A nanobody against the Streptomyces N-acetyltransferase GCN5

A glutamate projected from a helix of the target, the Streptomyces N-acetyltransferase GCN5, at a spot where all three binding loops (CDRs) of the starting nanobody met.

Target sequence: MIIEPRTVAPGVVLRLATLDDAAGLARAYSENRDHLRPWEPHRAPEFFTAEGQTARLGELTALRREGRMVPWVLDDEREGIVGIVNLSNIVRGAFQSGSLGYWVAARRAGRGLATAAVTAVCRAAADDLGMHRVEAGTVIANAASQRVLEKCGFERFGTARNYLHIDGAWRDHYLFQRILHDREPR

Starting nanobody: QVQLVETGGGLVQAGGSLRLSCAASGNISSSSRMGWYRQAPGKQRELVAAIYSGGYIKYADSVQGRFTISRDNAKNAVYLQMNSLTPEDTAVYFCNALRVSLDPYGEWKNYWGQGTQVTVSS

Structure prediction before any mutation:
Amino acid sequence: MIIEPRTVAPGVVLRLATLDDAAGLARAYSENRDHLRPWEPHRAPEFFTAEGQTARLGELTALRREGRMVPWVLDDEREGIVGIVNLSNIVRGAFQSGSLGYWVAARRAGRGLATAAVTAVCRAAADDLGMHRVEAGTVIANAASQRVLEKCGFERFGTARNYLHIDGAWRDHYLFQRILHDREPR
Amino acid sequence: QVQLVETGGGLVQAGGSLRLSCAASGNISSSSRMGWYRQAPGKQRELVAAIYSGGYIKYADSVQGRFTISRDNAKNAVYLQMNSLTPEDTAVYFCNALRVSLDPYGEWKNYWGQGTQVTVSS
């Protein structure tokens, strides 16, 4: 399976994560911890270390080879990693769907980078992965993420009460999906 | 409860070889990383070699080409073949197993053995 790097903003490339990204991811997550706290579940302390990210990337690489996960980084030529996009829980058969998760660095928020990245991943999901559908959930209070998904052609299809434990409480989420194509399952 | 037990340490002449083995008392076949660290007197513990669930293998620069790590998931074991040993390889060698969770609330498990002494005489 070949997934080509794509420029999504001036000097920013969306590309597959590799083990060489461990230190950069540890740094990017650490630098953006307060920005992400209201929207992301708790992470073990090892998550924020290069060694922990190396082990985590090894697991993600194994899942990608199995077709169950695709991790991307947003790689800025000057700043290094400025965000991520993941497709996870990919299931084939009659479902042909996966789950989208993403974030961009606080200093890049509100500048169209997330929209460009999610648009590129949805195109790769349809064209390179042959997926029928992508879903995503957002904390109800996260209006910025909701706008990104809406701009990228996602439709809200439900509300999940107490969906995930985030920042000290069980948080309600809106559930979104995007139908990528209507071709028959392969 | 998982325990890691190292064997194969001992005294060896410079230029010689040793094979370290590490066996788990519980199931560690799902470990994200298994590996060997070492600690010489007065020094910090350092990575020697690691093997990751995706098949990636990492060696410290000081042992590259001389040491080989391997893994036997059926026996819940990891091995370190140490060739061309020098006195600078003298240390306590520790087996390590790390399981990461991709579930945000899943526990990360980090296990250490008690260590086995390797002494390389000149």

Every structure and every effect on binding described here was computed, and none was measured. Residues are numbered sequentially along each chain, not by an antibody scheme.

That glutamate, E59, accepted hydrogen bonds from binder S32 in CDR1 and S53 in CDR2, while V100 and L102 in CDR3 lay against it. Each variant was made from the template, meaning the best design so far, and its replacements were carried forward only if it did better.

(1) For the S53->M/G54->D variant, predicted affinity fell sharply. Binder S53 had hydrogen-bonded to target E59, and its neighbour G54 had grazed target R65. The variant could not be placed reliably. Methionine cannot donate that bond and aspartate might repel E59, so either replacement could have been responsible.

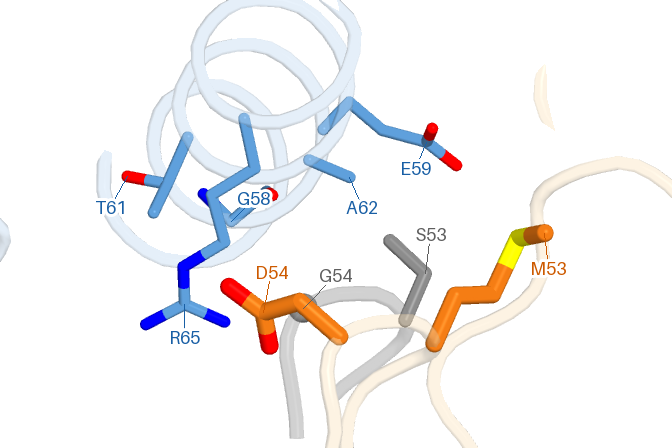
S53->M/G54->D laid onto the template's pose, with old side chains gray, new ones orange, and target residues, including E59 and R65, blue. Dashes in these pictures mark polar contacts in a single prediction; the description keeps to bonds found in a majority of the models.

(2) Given R33->H in CDR1, the binder was expected to bind worse. Arginine had formed a salt bridge with target E51, whereas the shorter histidine rested against target A55. Binder S32 also lost its hold on target E59, so the cost may have been partly indirect.

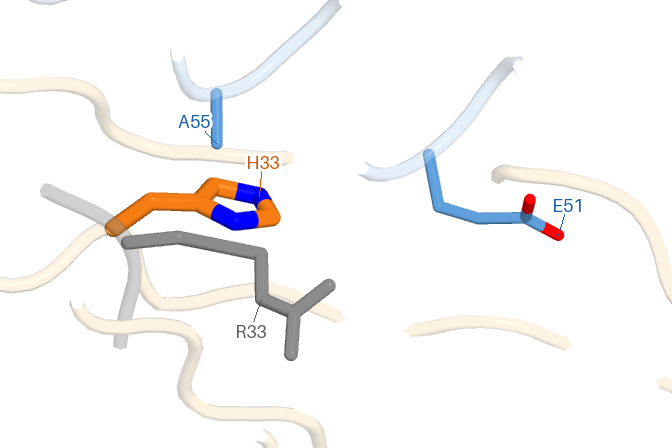
R33->H beside target E51 and A55.

(3) In prediction, G54->D/Y105->N seemed to hurt binding badly. Binder Y105 in CDR3 had contacted target P41 and H165, hydrogen-bonding to the latter's backbone, and binder G54 had lain near target R65. No dependable pose emerged. The aspartate, shared with the first variant, was a suspect but was not tested alone.

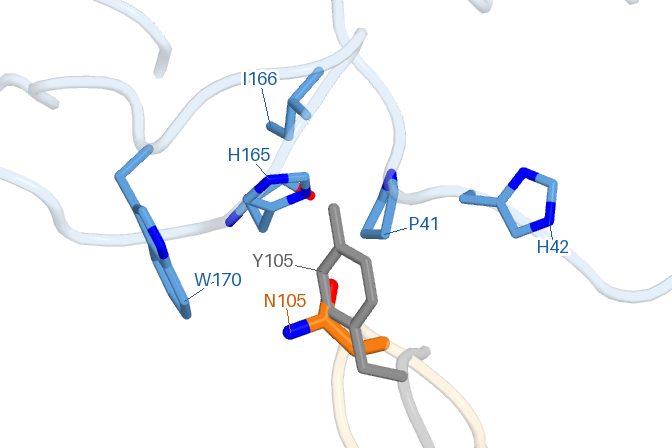
Y105->N with target P41, H42 and H165.

(4) Against the target, the Y52->H/W108->K form was predicted to perform far worse than the template. Binder Y52 in CDR2 had covered target T54 and A55, and W108 in CDR3 had spanned target A44, E46, F47, G52 and R56. Losing so much aromatic surface plausibly explained why the pose became uncertain.

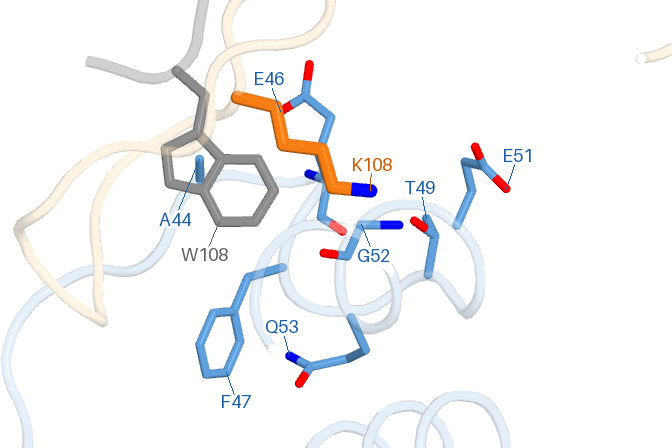
W108->K laid onto the template's pose, near target A44, E46, F47 and G52.

(5) For S32->D/P104->L, computed affinity declined steeply, leaving no trustworthy pose. Aspartate replaced a hydrogen-bond donor to target E59 with a like charge, and leucine removed the rigid CDR3 proline that had rested on target P41. Repulsion, a looser loop, or both may have been at work.

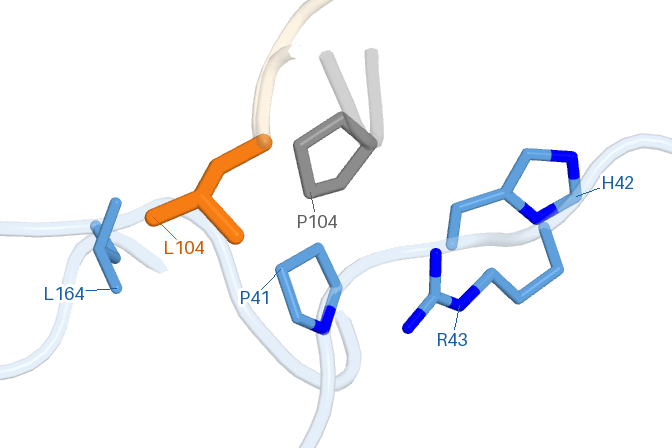
P104->L with target P41, H42 and R43.

(6) With S30->R/Y105->S, the binder was expected to bind much as before. In CDR1, S30 had only brushed target E59, and arginine found no lasting partner. Serine at binder position 105 gave up the contacts with target H165 and scarcely reached P41, suggesting that the tyrosine ring was dispensable.

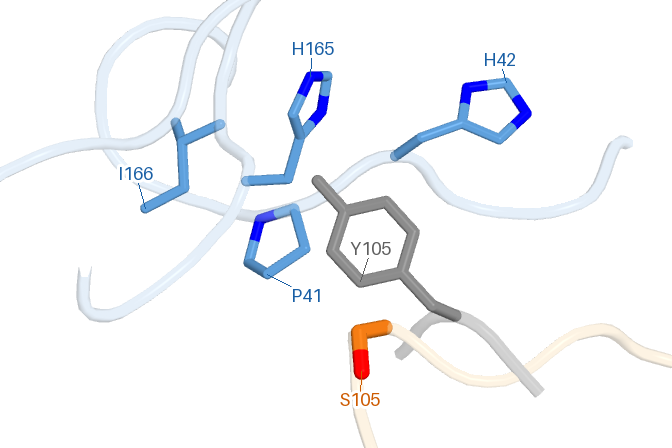
Y105->S with target P41, H42 and H165.

(7) As modelled, S31->R in CDR1 seemed to hurt binding. Where serine had skimmed target E59, arginine lay against it and formed a salt bridge with target E66, but also approached the positive target R68. Binder S32 lost its contacts with E59, and binder L102 left target L63. These costs apparently outweighed the new bridge.

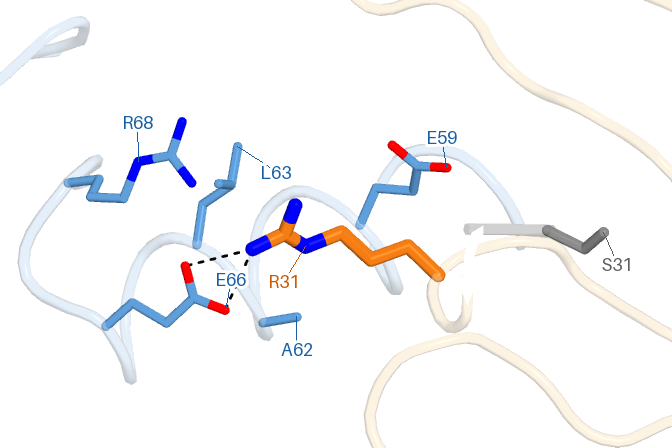
S31->R, with the old binder laid onto the new pose, near target E59, E66 and R68.

(8) The Y52->Q/P104->T form was predicted to fare far worse than the template, and its placement was unresolved. Binder Y52 had lain over target T54 and A55, and binder P104 against target P41. Both rings gave way to polar side chains that probably fitted less closely, though their effects could not be separated.

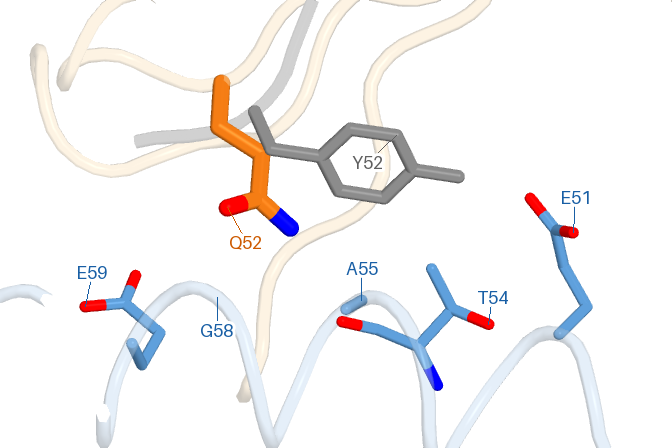
Y52->Q laid onto the template's pose, near target T54 and A55.

(9) For Y105->T, predicted affinity held about steady. Threonine lost the tyrosine's contacts with target P41 and H165 and only brushed target L164. This lone replacement supported the inference that the ring and its hydrogen bond contributed little.

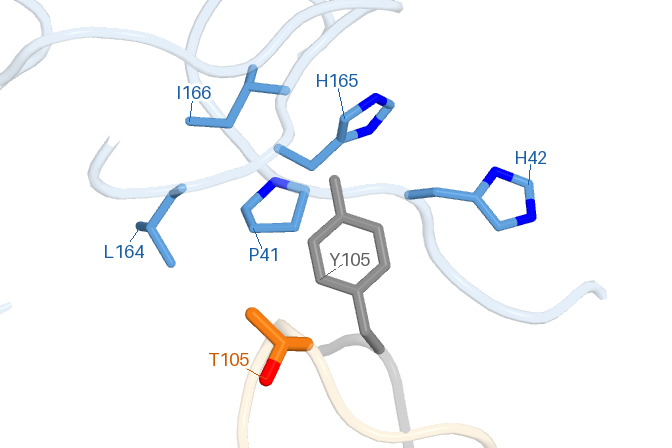
Y105->T with target P41, L164 and H165.

(10) Given R33->N/S53->H, the binder was expected to bind far worse, and no reliable pose was found. The old side chains had engaged target E51 and E59, respectively. Asparagine lacks arginine's charge and reach, and histidine may have been too bulky for the serine's place.

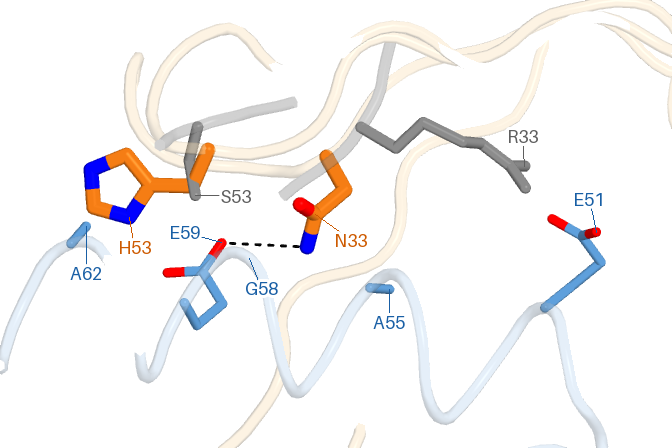
R33->N/S53->H with target E51, A55 and E59.

(11) In the computation, V100->N/P104->L seemed to damage binding severely. Binder V100 had sat against target A55 and E59, and binder P104 against target P41; the new contacts could not be established. An amide is costly to bury beside an alanine methyl group, but losing the proline could also have mattered.

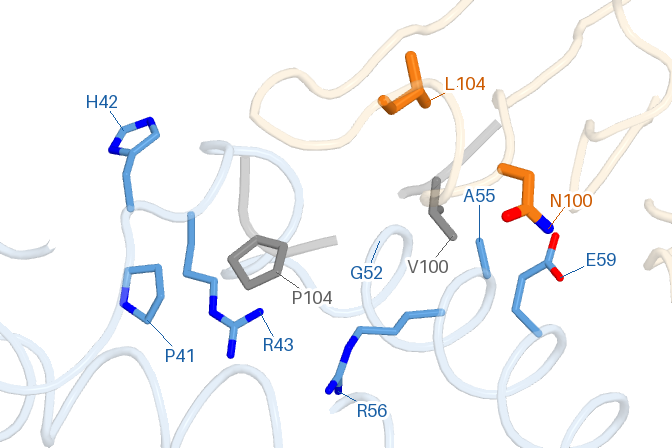
V100->N/P104->L laid onto the template's pose, near target P41, A55 and E59.

(12) Against the target, the V100->N/Y105->N form also ranked far below the template in prediction, with no credible pose. Since binder position 105 had tolerated serine and threonine, suspicion fell mainly on the loss of valine's nonpolar contact with target A55, although that replacement was not isolated.

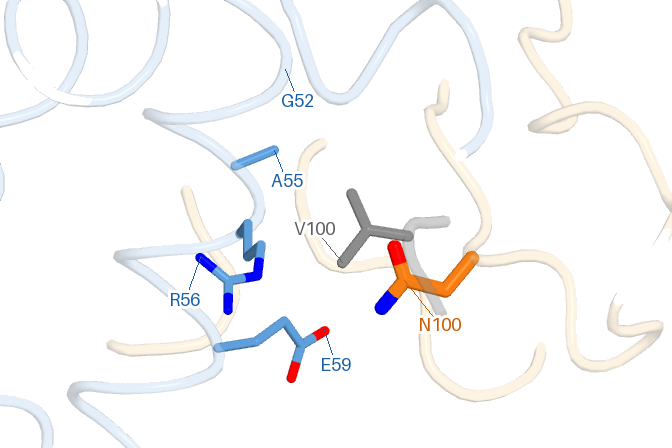
V100->N laid onto the template's pose, near target A55, R56 and E59.

(13) For D103->E/G106->E in CDR3, predicted affinity improved, and this variant became the template. Neither position had held a steady contact, and afterwards only E106 grazed the target, at A44. Between them, however, binder P104 gained contact with target R43, and binder Y105 formed a backbone-to-backbone hydrogen bond with target H42. Binder V100 lost contact with target E59. The loop may have settled more favorably.

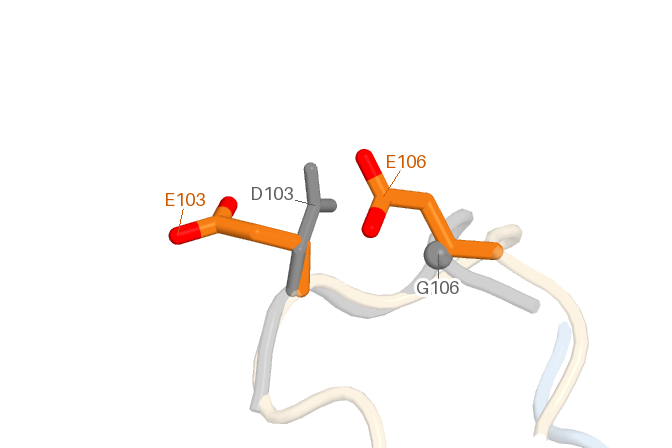
D103->E/G106->E, with no target residue close enough to be drawn.

(14) With R33->K/V100->M, the binder was expected to bind about equally well. Methionine kept valine's contacts with target A55 and R56, while lysine lost the salt bridge to target E51 and merely brushed A55. Unless the two effects cancelled, the bridge was not essential in this template.

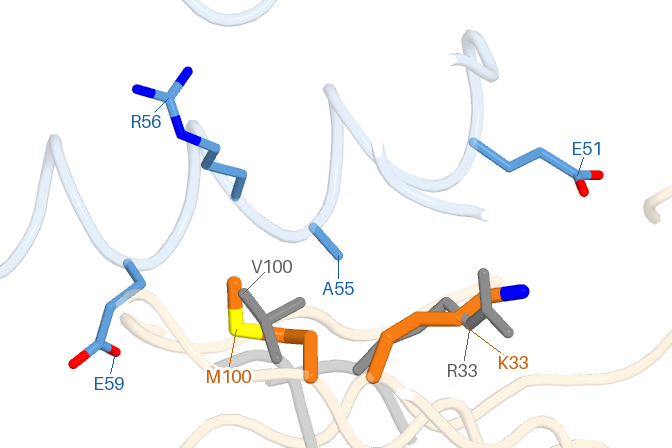
R33->K/V100->M with target E51, A55 and R56.

(15) As modelled, S53->T seemed to help binding, and it was carried forward. Threonine retained serine's hydrogen bond and packing with target E59 and added contact with target G58. Its extra methyl group probably used the room that glycine leaves on a helix surface.

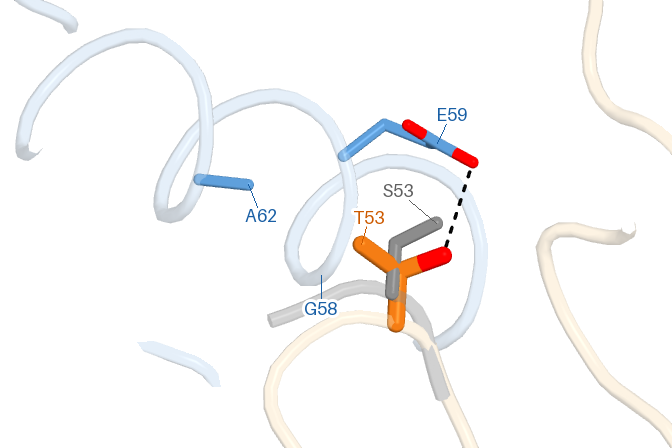
S53->T with target G58, E59 and A62.

(16) The S31->M/R99->K form was predicted to outperform the template, and both replacements were kept. Binder S31 had skimmed target E59, but methionine made no lasting contact, nor did either residue at CDR3 position 99. The contacts did not explain the gain.

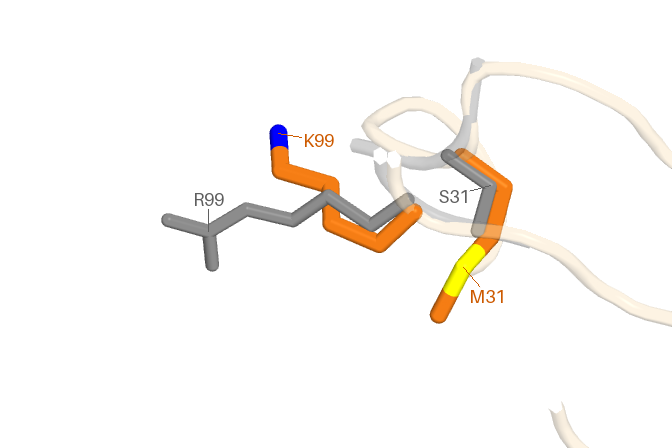
S31->M/R99->K, with no target residue near enough to be shown.

(17) For S32->T/Y56->W, computed affinity dropped sharply. Threonine kept the hydrogen bond to target E59 and added contact with A55. In CDR2, tryptophan kept tyrosine's contact with target L19 but lost T54. Binder R33 and L102 even regained their lapsed contacts with target E51 and L63, respectively. Extra bulk at either position may have strained the fit, but the contacts hardly accounted for so large a decline.

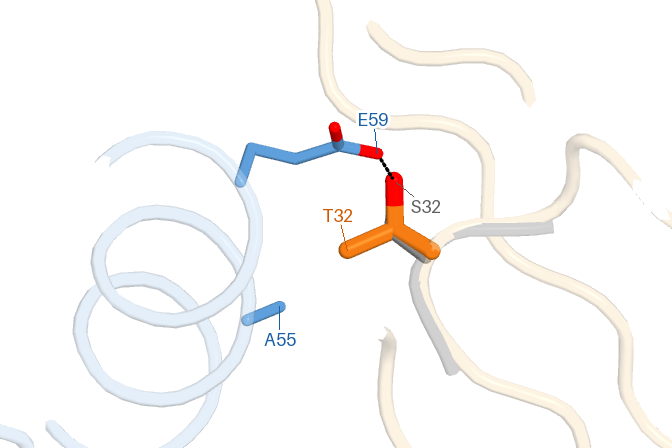
S32->T with target A55 and E59.

(18) Given Y105->F, the binder was expected to bind much the same, and the template stood. Phenylalanine preserved the packing and backbone hydrogen bond with target H42 and added contact with target H165. A main-chain bond needs no tyrosine hydroxyl, which fitted this position's earlier tolerance.

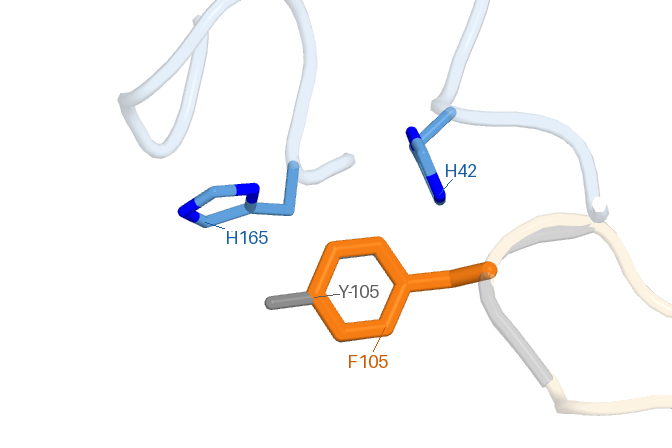
Y105->F with target H42 and H165.

The best design was variant 16, which carried S31->M/S53->T/R99->K/D103->E/G106->E. It had a confidently modelled interface and was predicted to bind far better than the starting nanobody.

Final sequence: QVQLVETGGGLVQAGGSLRLSCAASGNISSMSRMGWYRQAPGKQRELVAAIYTGGYIKYADSVQGRFTISRDNAKNAVYLQMNSLTPEDTAVYFCNALKVSLEPYEEWKNYWGQGTQVTVSS

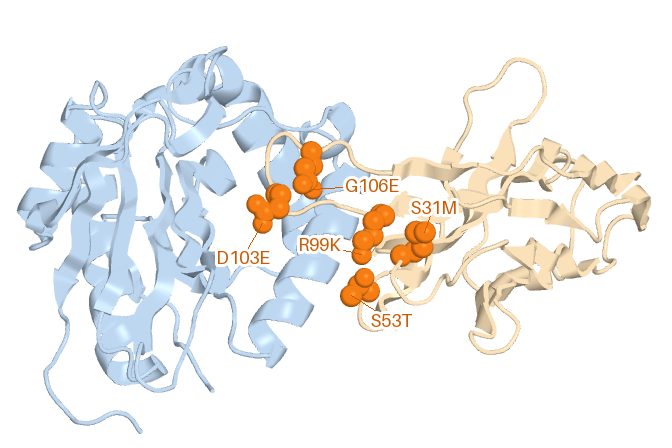
The whole final complex, with the target pale blue, the binder pale orange, and side chains that differ from the start as orange spheres.

The predictions favored small hydroxyl-bearing side chains around target E59: serine at binder position 32 and threonine at 53, with the nonpolar L102 alongside. Along the same target helix, the best design kept the aromatic binder Y52 and Y56, and a nonpolar residue at 100, where methionine appeared tolerable in place of valine. Binder W108 covered target A44, E46, F47 and G52, while binder P104 met target P41 and R43. Support for most of these choices came from paired replacements, and for L102 from contacts alone.

Binder position 105 bonded to target H42 through its backbone and seemed to need no particular side chain. Target E51 ended up hydrogen-bonded to binder framework Y37, with no salt bridge to R33. Replacements with little or no direct contact, at binder positions 103 and 106 and at 31 and 99, helped as pairs.

The predictions disfavored histidine at binder position 33 and arginine at 31, both of which cost S32 its bond to target E59. With less certainty about individual causes, they also argued against aspartate at binder positions 32 or 54, bulky residues at 53, asparagine at 100, enlarging 32 and 56 together, and replacing Y52, P104 or W108.